Interviewer: The target is a bacterial helix-turn-helix transcriptional regulator, with this sequence: MEMRAASDSVERLAALAHGARLALFRLLVQAGPEGLPAGEIGRQLGRPPNSVSFHLARLRHAGLITSERKGRSIVYAASYETIRGLVDYLTENCCGRSAEGCPPACRPEDSNDNRRS

The starting design is a 90-residue minibinder: GAKKKLRKVLKLLKKISKVIENALPGKSEGWVEMLKEEAEFLKASPTKAAYDDLADMLDFIYKNLKDKMSKKDAKKLKKLIKKTKKVVAQ

Backbone model:
Amino acid sequence: MEMRAASDSVERLAALAHGARLALFRLLVQAGPEGLPAGEIGRQLGRPPNSVSFHLARLRHAGLITSERKGRSIVYAASYETIRGLVDYLTENCCGRSAEGCPPACRPEDSNDNRRS
Amino acid sequence: GAKKKLRKVLKLLKKISKVIENALPGKSEGWVEMLKEEAEFLKASPTKAAYDDLADMLDFIYKNLKDKMSKKDAKKLKKLIKKTKKVVAQ
């Protein structure tokens, strides 16, 4: 386990610790890999463009979203790799003291639509 | 204590809005709205994290506006932001 992984995780959690930023992030997660331009983000959240720009910059700095220029627009998308990395870090060695009684929530294969139990 | 700090910060945010309005007539609306929304968030959740976000937002505002206004107005804005950040830090 690297010291950088813990530091990155703290930064990412801090970036999500704002209601407007969390709502924005969830919107991008739900929009899928194609993402959304800032104008559409503002419209859907009912927030001023400068506020959206600030929150996007904070999320991008934490590595939680990416941006890509498409013509005259910048399109933002959630970094699904970063989200997975954060979840994986938080649940690493879950129940490592004992396998008995370990809840299903600690097992990544049981955490999404591909449930096996 | 905590209620006094919040009142001081909100008063300073109003002063910052006024400086921006005076410095950028007809071009300040988006920035003032941004401050208003953050003020409402802070009132609902006056946590350390919310105050830290405000400090970052004020730096963002200065970075974006310093070259779009007179040097005199930019100095005025910077001074108010610095004062606000001092209150935020307690």
């Amino acid at each position: 386990m690297e010291m950088r992984a813990a530091s990155d995780s703290v930064e990412r959690l801090a970036a999500l610790a704002h209601g407007a930023r969390l709502a924005l992030f969830r919107l991008l997660v739900q929009a899928g890999p194609e993402g959304l331009p800032a104008g559409e983000i503002g419209r859907q959240l009912g927030r001023p463009p400068n506020s959206v720009s600030f929150h996007l910059a904070r999320l991008r700095h934490a590595g939680l979203i990416t941006s890509e220029r498409k013509g005259r627009s910048i399109v933002y998308a959630a970094s699904y790799e970063t989200i997975r990395g954060l979840v994986d870090y938080l649940t690493e060695n879950c129940c490592g003291r004992s396998a008995e009684g370990c809840p299903p929530a600690c097992r990544p294969e049981d955490s999404n639509d591909n449930r096996r139990s | 204590g905590a209620k006094k700090k919040l009142r001081k910060v909100l008063k300073l945010l109003k002063k910052i809005s006024k400086v921006i309005e005076n410095a950028l007539p007809g071009k300040s609306e988006g920035w003032v709205e941004m401050l208003k929304e953050e003020a409402e968030f802070l009132k609902a959740s006056p946590t350390k994290a919310a105050y830290d976000d405000l400090a970052d937002m004020l730096d963002f505002i200065y970075k974006n506006l310093k070259d779009k206004m007179s040097k005199k107005d930019a100095k005025k804005l910077k001074k108010l932001i610095k004062k606000t950040k001092k209150v935020v830090a307690q």

How does it sit?

Designer: Every structure and outcome here comes from a computer prediction, with nothing measured in a lab. The binder uses its second and third helices. On helix 2, W31, E33 and M34 cover the target's P48, N50, S51 and F54, E37 pairs with target R47, and E38 and F41 meet target H18. On helix 3, D53 and D56 form salt bridges with target arginines, while M57 and F60 lie against target F54.

Interviewer: Would E38Q be a step backward for this binder?

Designer: No, the prediction is more like standing still. Glutamine keeps the glutamate's hydrogen bond to target H18, which suggests the negative charge is dispensable here. The starting design remains the template, the best so far, on which each mutant is built.

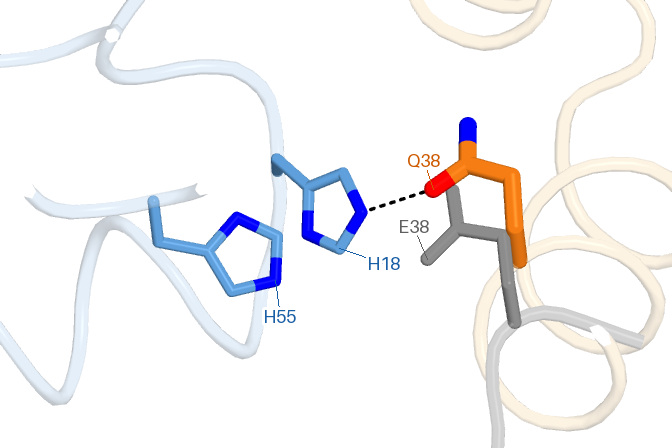
E38Q near target H18 and H55, with the old side chain gray, the new one orange and the target's residues blue. Only one of the repeated predictions is pictured each time, with dashes for its possible hydrogen bonds; the text goes by what most predictions agree on, which may be fewer bonds.

Interviewer: Does E38L hurt the binder's binding?

Designer: Yes, it hurts predicted binding badly, and the model no longer places the binder reliably. Leucine cannot hydrogen-bond to target H18 as glutamate and glutamine do, so that polar link probably matters.

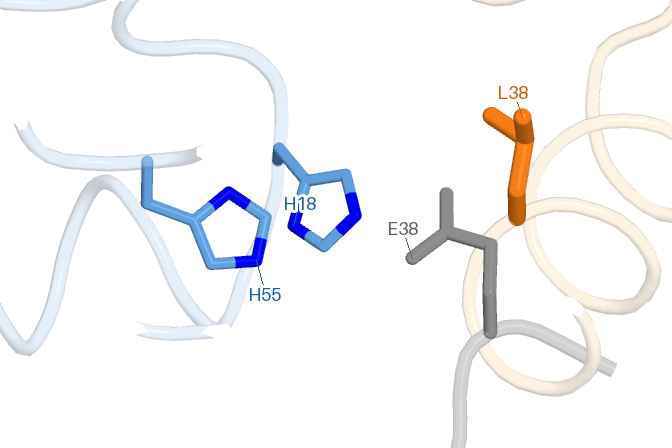
E38L beside target H18 and H55.

Interviewer: A basic question: what does G30N/E38N/F41L do to affinity for the target?

Designer: It reduces predicted affinity sharply, leaving no dependable pose. In the template, G30 only grazes target N50, while E38 and F41 both engage target H18. Asparagine may be too short to reach the histidine, and leucine offers it less surface, but the effects can't be separated.

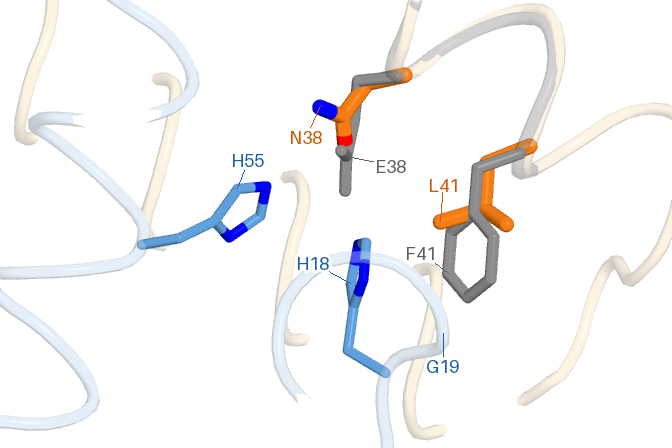
F41L and E38N laid onto the earlier design's pose, with target H18, G19 and H55.

Interviewer: Would G26D/E33R/F41E be a step backward?

Designer: No, a predicted step forward, and it becomes the template. On helix 2, R33 keeps the contact with target P48 and adds a hydrogen bond to the backbone of target G46. E41 still rests against target H18, but also bonds to the backbone of target G19, which phenylalanine's ring cannot do. Loop position 26 stays off the target. Either new bond could explain the gain.

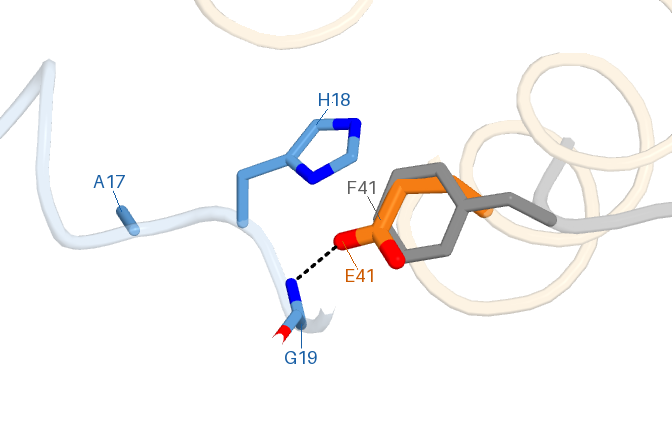
F41E beside target A17, H18 and G19.

Interviewer: Does G30A/D53S/M57Y/F60A hurt binding?

Designer: Yes, predicted binding suffers heavily and the placement becomes uncertain. G30 hardly touches the target, but D53S removes the charge that pairs with target R21 and R58. M57Y and F60A reshape the hydrophobic cover over target F54, one adding bulk and the other removing it. The template stays.

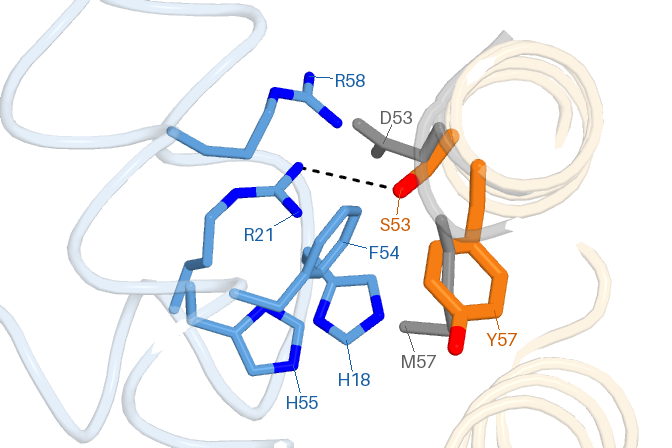
D53S and M57Y among target H18, R21, F54, H55 and R58.

Interviewer: What does R33Q/E37D/E38D/E41P do to affinity?

Designer: It greatly reduces it in the prediction, with no trustworthy pose. All four template residues make polar contacts from helix 2, to target G46, R47 and S51, H18, and G19 respectively. The replacements have less reach, and proline tends to disrupt a helix. I can't single out a cause.

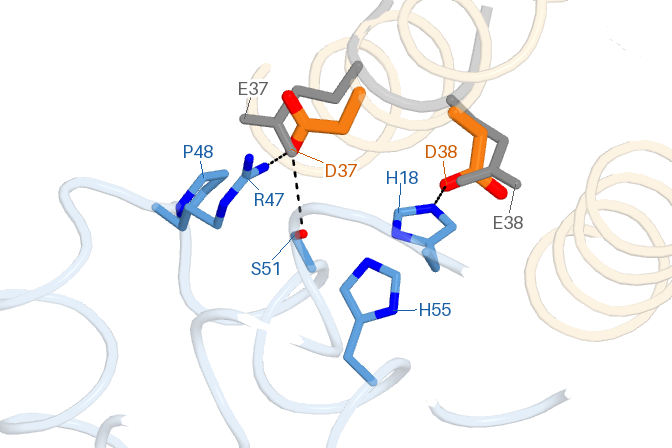
E37D and E38D with target H18, R47, P48, S51 and H55.

Interviewer: Would A2K set the binder back?

Designer: No, it is predicted to stand still. Position 2, at the start of helix 1, makes no lasting contact with the target as either alanine or lysine. The mutation is not carried forward.

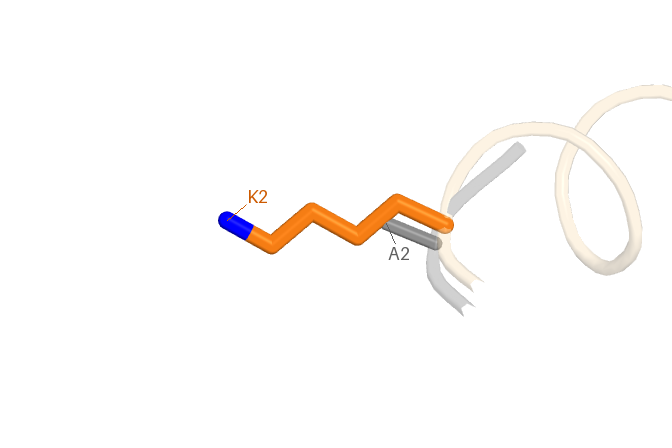
A2K, with no target residue close enough to be drawn.

Interviewer: Does E41Y/D53H/D56I hurt binding?

Designer: Yes, severely, according to the model, which finds no convincing arrangement. Three acidic side chains go at once: E41, bonded to the backbone of target G19, D53, paired with target R21 and R58, and D56, also paired with R58. Losing so many polar partners is a plausible cause.

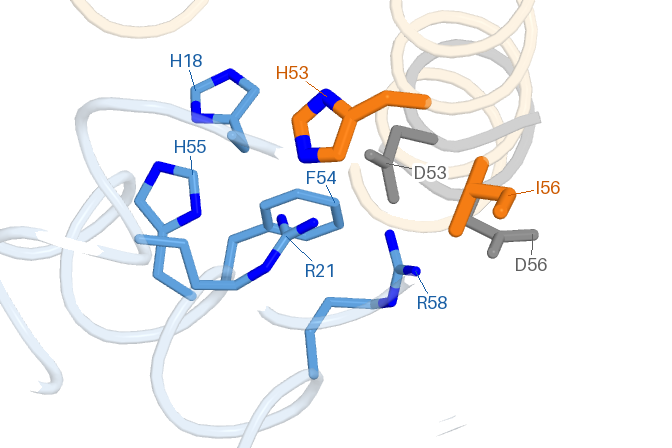
D53H and D56I near target H18, R21, F54, H55 and R58.

Interviewer: And what does R33V do to affinity?

Designer: It leaves predicted affinity about where it is, so the template keeps R33. Valine loses the hydrogen bond to the backbone of target G46 but still touches target P48. That bond therefore looks optional, which points toward F41E as the likelier source of the earlier gain.

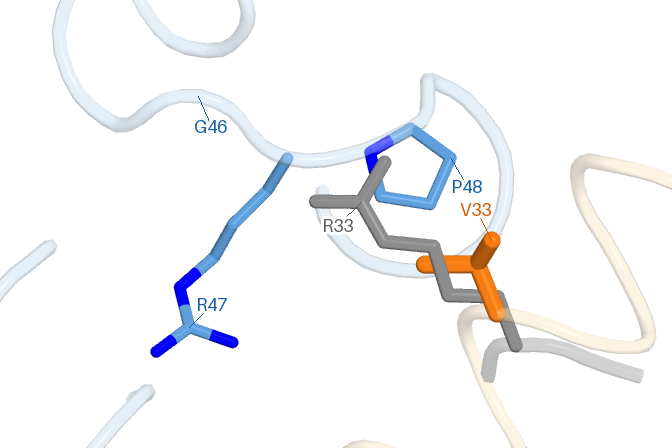
R33V beside target G46, R47 and P48.

Interviewer: Would E41L be a step backward?

Designer: Yes, predicted binding worsens a great deal. Leucine still sits against target H18, but the hydrogen bond to the backbone of target G19 is gone. Like the original phenylalanine, it has nothing to offer a backbone NH group. Covering the histidine is apparently only part of this position's job.

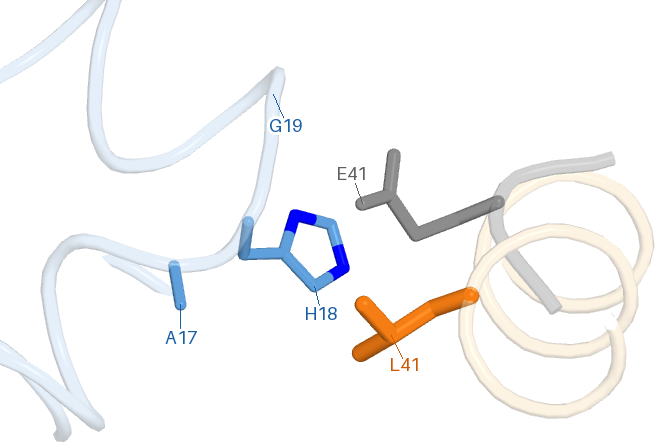
E41L next to target A17, H18 and G19.

Interviewer: Does E37Q/E38L/D53V hurt binding?

Designer: Yes, the computed loss is large, and the pose is unresolved. E37Q removes the charge facing target R47, and D53V the charge facing target R21 and R58. But E38L is very damaging alone, so this mutant says little about the other two.

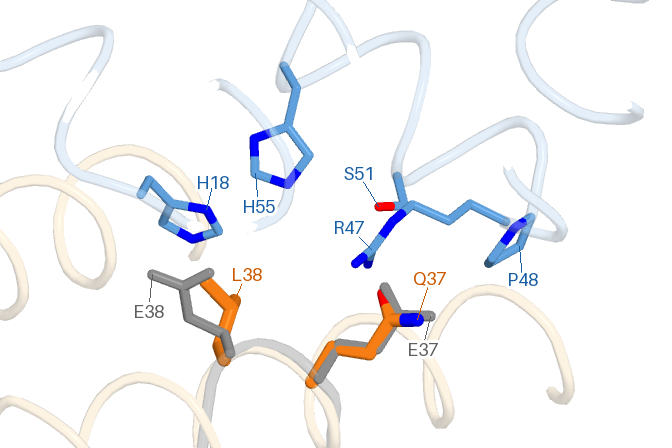
E37Q and E38L laid onto the earlier design's pose, with target H18, R47, P48, S51 and H55.

Interviewer: What happens to affinity with M34Y/E41M/F60N?

Designer: The model expects a steep fall and cannot settle on a placement. Flexible M34 lies across target N50, S51 and F54, where a rigid tyrosine may not fit. Methionine at 41 cannot replace glutamate's bond to target G19, and asparagine at 60 takes an aromatic partner from target F54. Any of these could contribute.

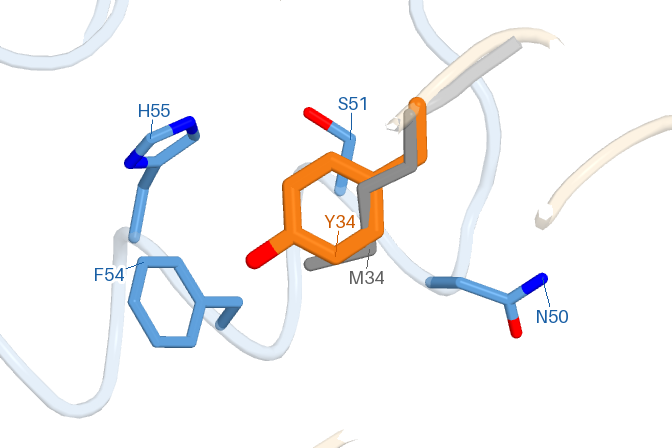
M34Y laid onto the earlier design's pose, with target N50, S51, F54 and H55.

Interviewer: Would R33N/E37K/D56E/F60R be a step backward?

Designer: Yes, a long one in the prediction, with no reliable pose. E37K puts a positive charge where the template pairs with target R47, and F60R puts another beside target F54, not far from R58. Repulsion is a reasonable guess, though the shorter residue at 33 and the longer acid at 56 may also count.

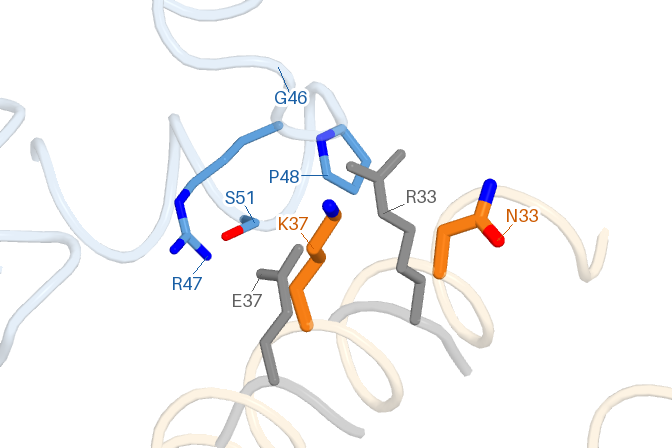
E37K and R33N near target G46, R47, P48 and S51.

Interviewer: Does E38K/E41V/F60Y hurt binding?

Designer: Yes, predicted binding drops drastically, and the binder's position is in doubt. E38K and E41V replace both glutamates that bond to the target's H18 and G19. F60Y only adds a hydroxyl to the ring against target F54, but it can't be judged in that company.

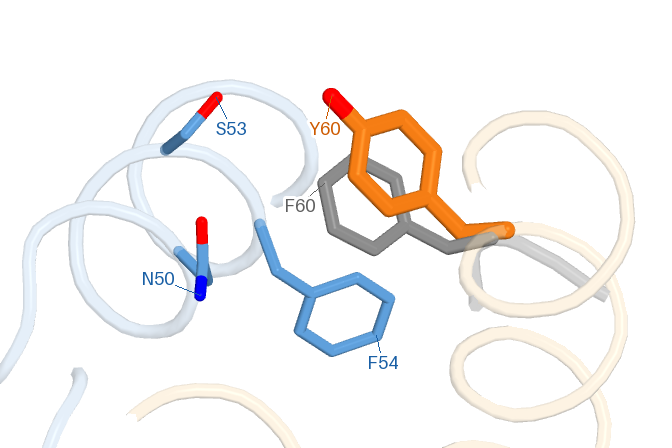
F60Y laid onto the earlier design's pose, with target N50, S53 and F54.

Interviewer: What does A49L do to affinity?

Designer: It raises predicted affinity, and this mutant becomes the template. Alanine at this helix 3 position makes no consistent contact, whereas leucine reaches target A14. As the only mutation, it earns the credit, probably by adding a little hydrophobic contact at the edge of the interface.

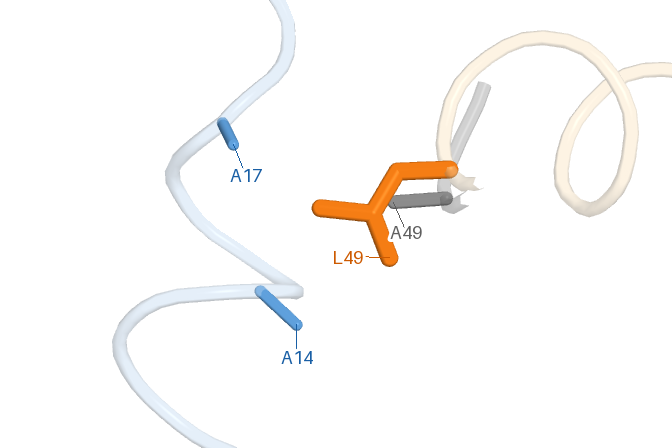
A49L beside target A14 and A17.

Interviewer: Would D56Y be a step backward?

Designer: Yes, modelled binding worsens. Tyrosine lies against target F54 and R58, but gives up aspartate's salt bridge to R58. Elsewhere, the binder's F60 gains contact with target S53, while the binder's D53 loses touch with target H18. The extra packing seems not to repay the lost charge pair, so D56 stays.

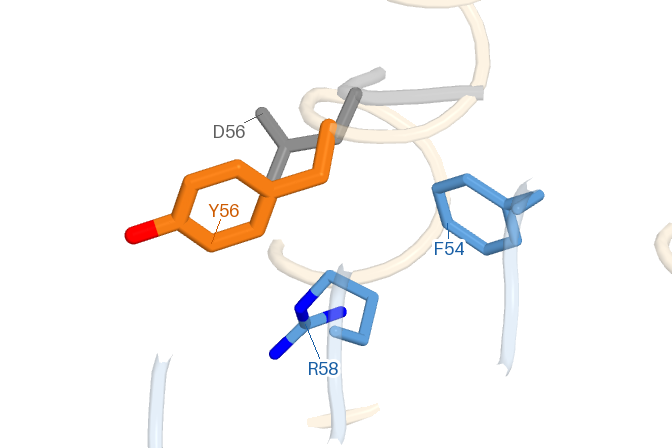
D56Y with target F54 and R58.

Interviewer: Does E21K/E37D/D53Q/V88A hurt binding?

Designer: No, it is predicted to help, and all four mutations enter the template. D37 keeps the salt bridge to target R47 but drops the hydrogen bond to target S51. Q53 gives up the salt bridges to target R21 and R58, stays against H18, and bonds to the backbone of target A14. Positions 21 and 88, on helices 1 and 4, are away from the interface. The new backbone bond may help, but no mutation is isolated. Evidently, position 53 can do without an acid here.

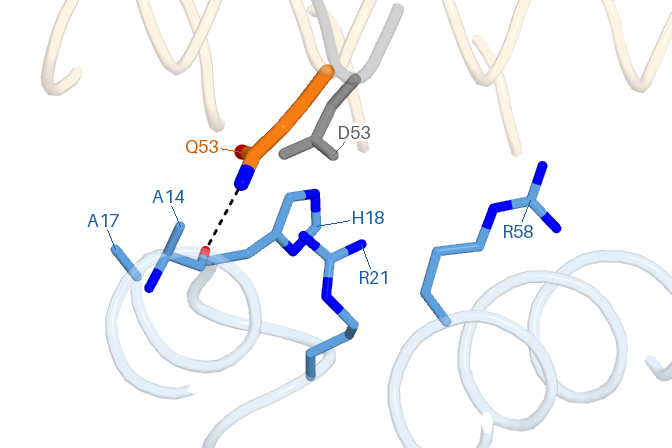
D53Q among target A14, A17, H18, R21 and R58.

Interviewer: What does E29K/R33K/L49R do to affinity?

Designer: It reduces predicted affinity markedly. Position 29 stays clear of the target, and K33 keeps target P48 but loses the G46 bond, a loss that valine tolerates. R49 touches target A14 and A17, while the binder's Q53 trades its A14 backbone bond for a hydrogen bond to target R21 and contact with F54. That shift, or added positive charge facing an arginine-rich surface, may be responsible, though the contacts don't settle it.

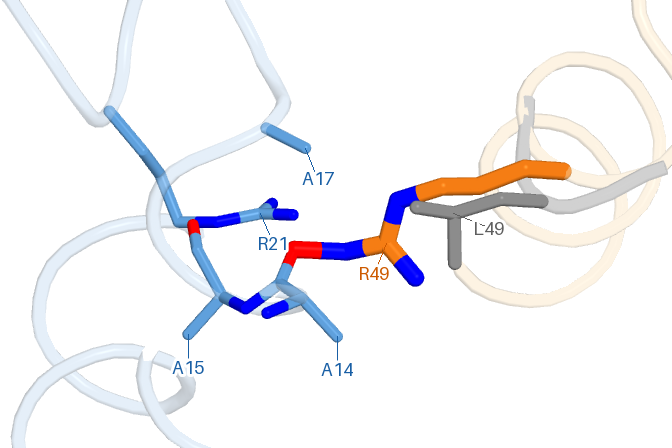
L49R near target A14, A15, A17 and R21.

Interviewer: Would E38G be a step backward?

Designer: Yes, predicted binding worsens greatly, and no clear pose remains. The template's E38 both hydrogen-bonds to target H18 and leans on it. Glycine has no side chain for either role, and may also loosen helix 2.

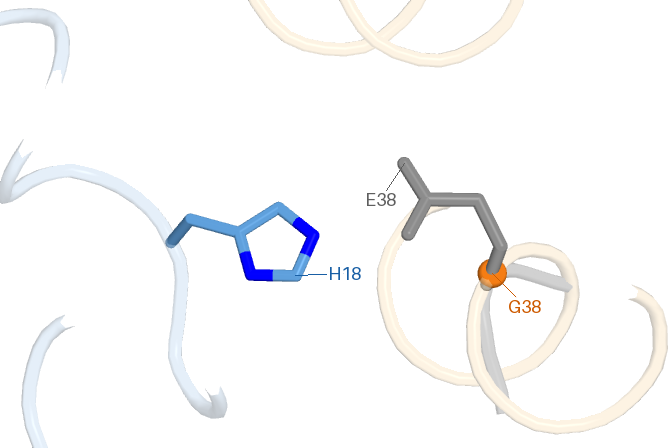
E38G laid onto the earlier design's pose, with target H18.

Interviewer: Which design comes out best overall?

Designer: The one carrying E21K/G26D/E33R/E37D/F41E/A49L/D53Q/V88A. It has a confidently modelled interface and is predicted to bind far better than the start. Its sequence is: GAKKKLRKVLKLLKKISKVIKNALPDKSEGWVRMLKDEAEELKASPTKLAYDQLADMLDFIYKNLKDKMSKKDAKKLKKLIKKTKKVAAQ

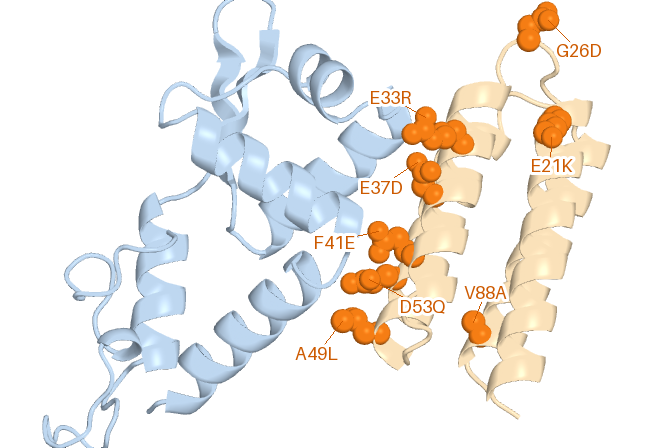
The whole final complex, with the target pale blue, the binder pale orange and the side chains that differ from the start as orange spheres.

Interviewer: So what does this target want from a binder?

Designer: Above all, the predictions favor polar partners around the target's H18. That means glutamate or glutamine at binder position 38, and glutamate at 41, which in the final design bonds to the backbone of target G19 and A20. They also favor leucine at 49 against target A14, aspartate at 56 for target R58, and an acid at 37 for target R47. Glutamine works at 53, and 33 accepts arginine or valine against target P48.

The binder's M34, M57 and F60 cover target F54, with W31 on target N50. They look worth keeping, though W31 is never varied and the others change only in combinations.

The predictions argue against leucine or glycine at 38, a hydrophobic residue at 41, and tyrosine at 56. More tentatively, they discourage new positive charges facing the target's arginines.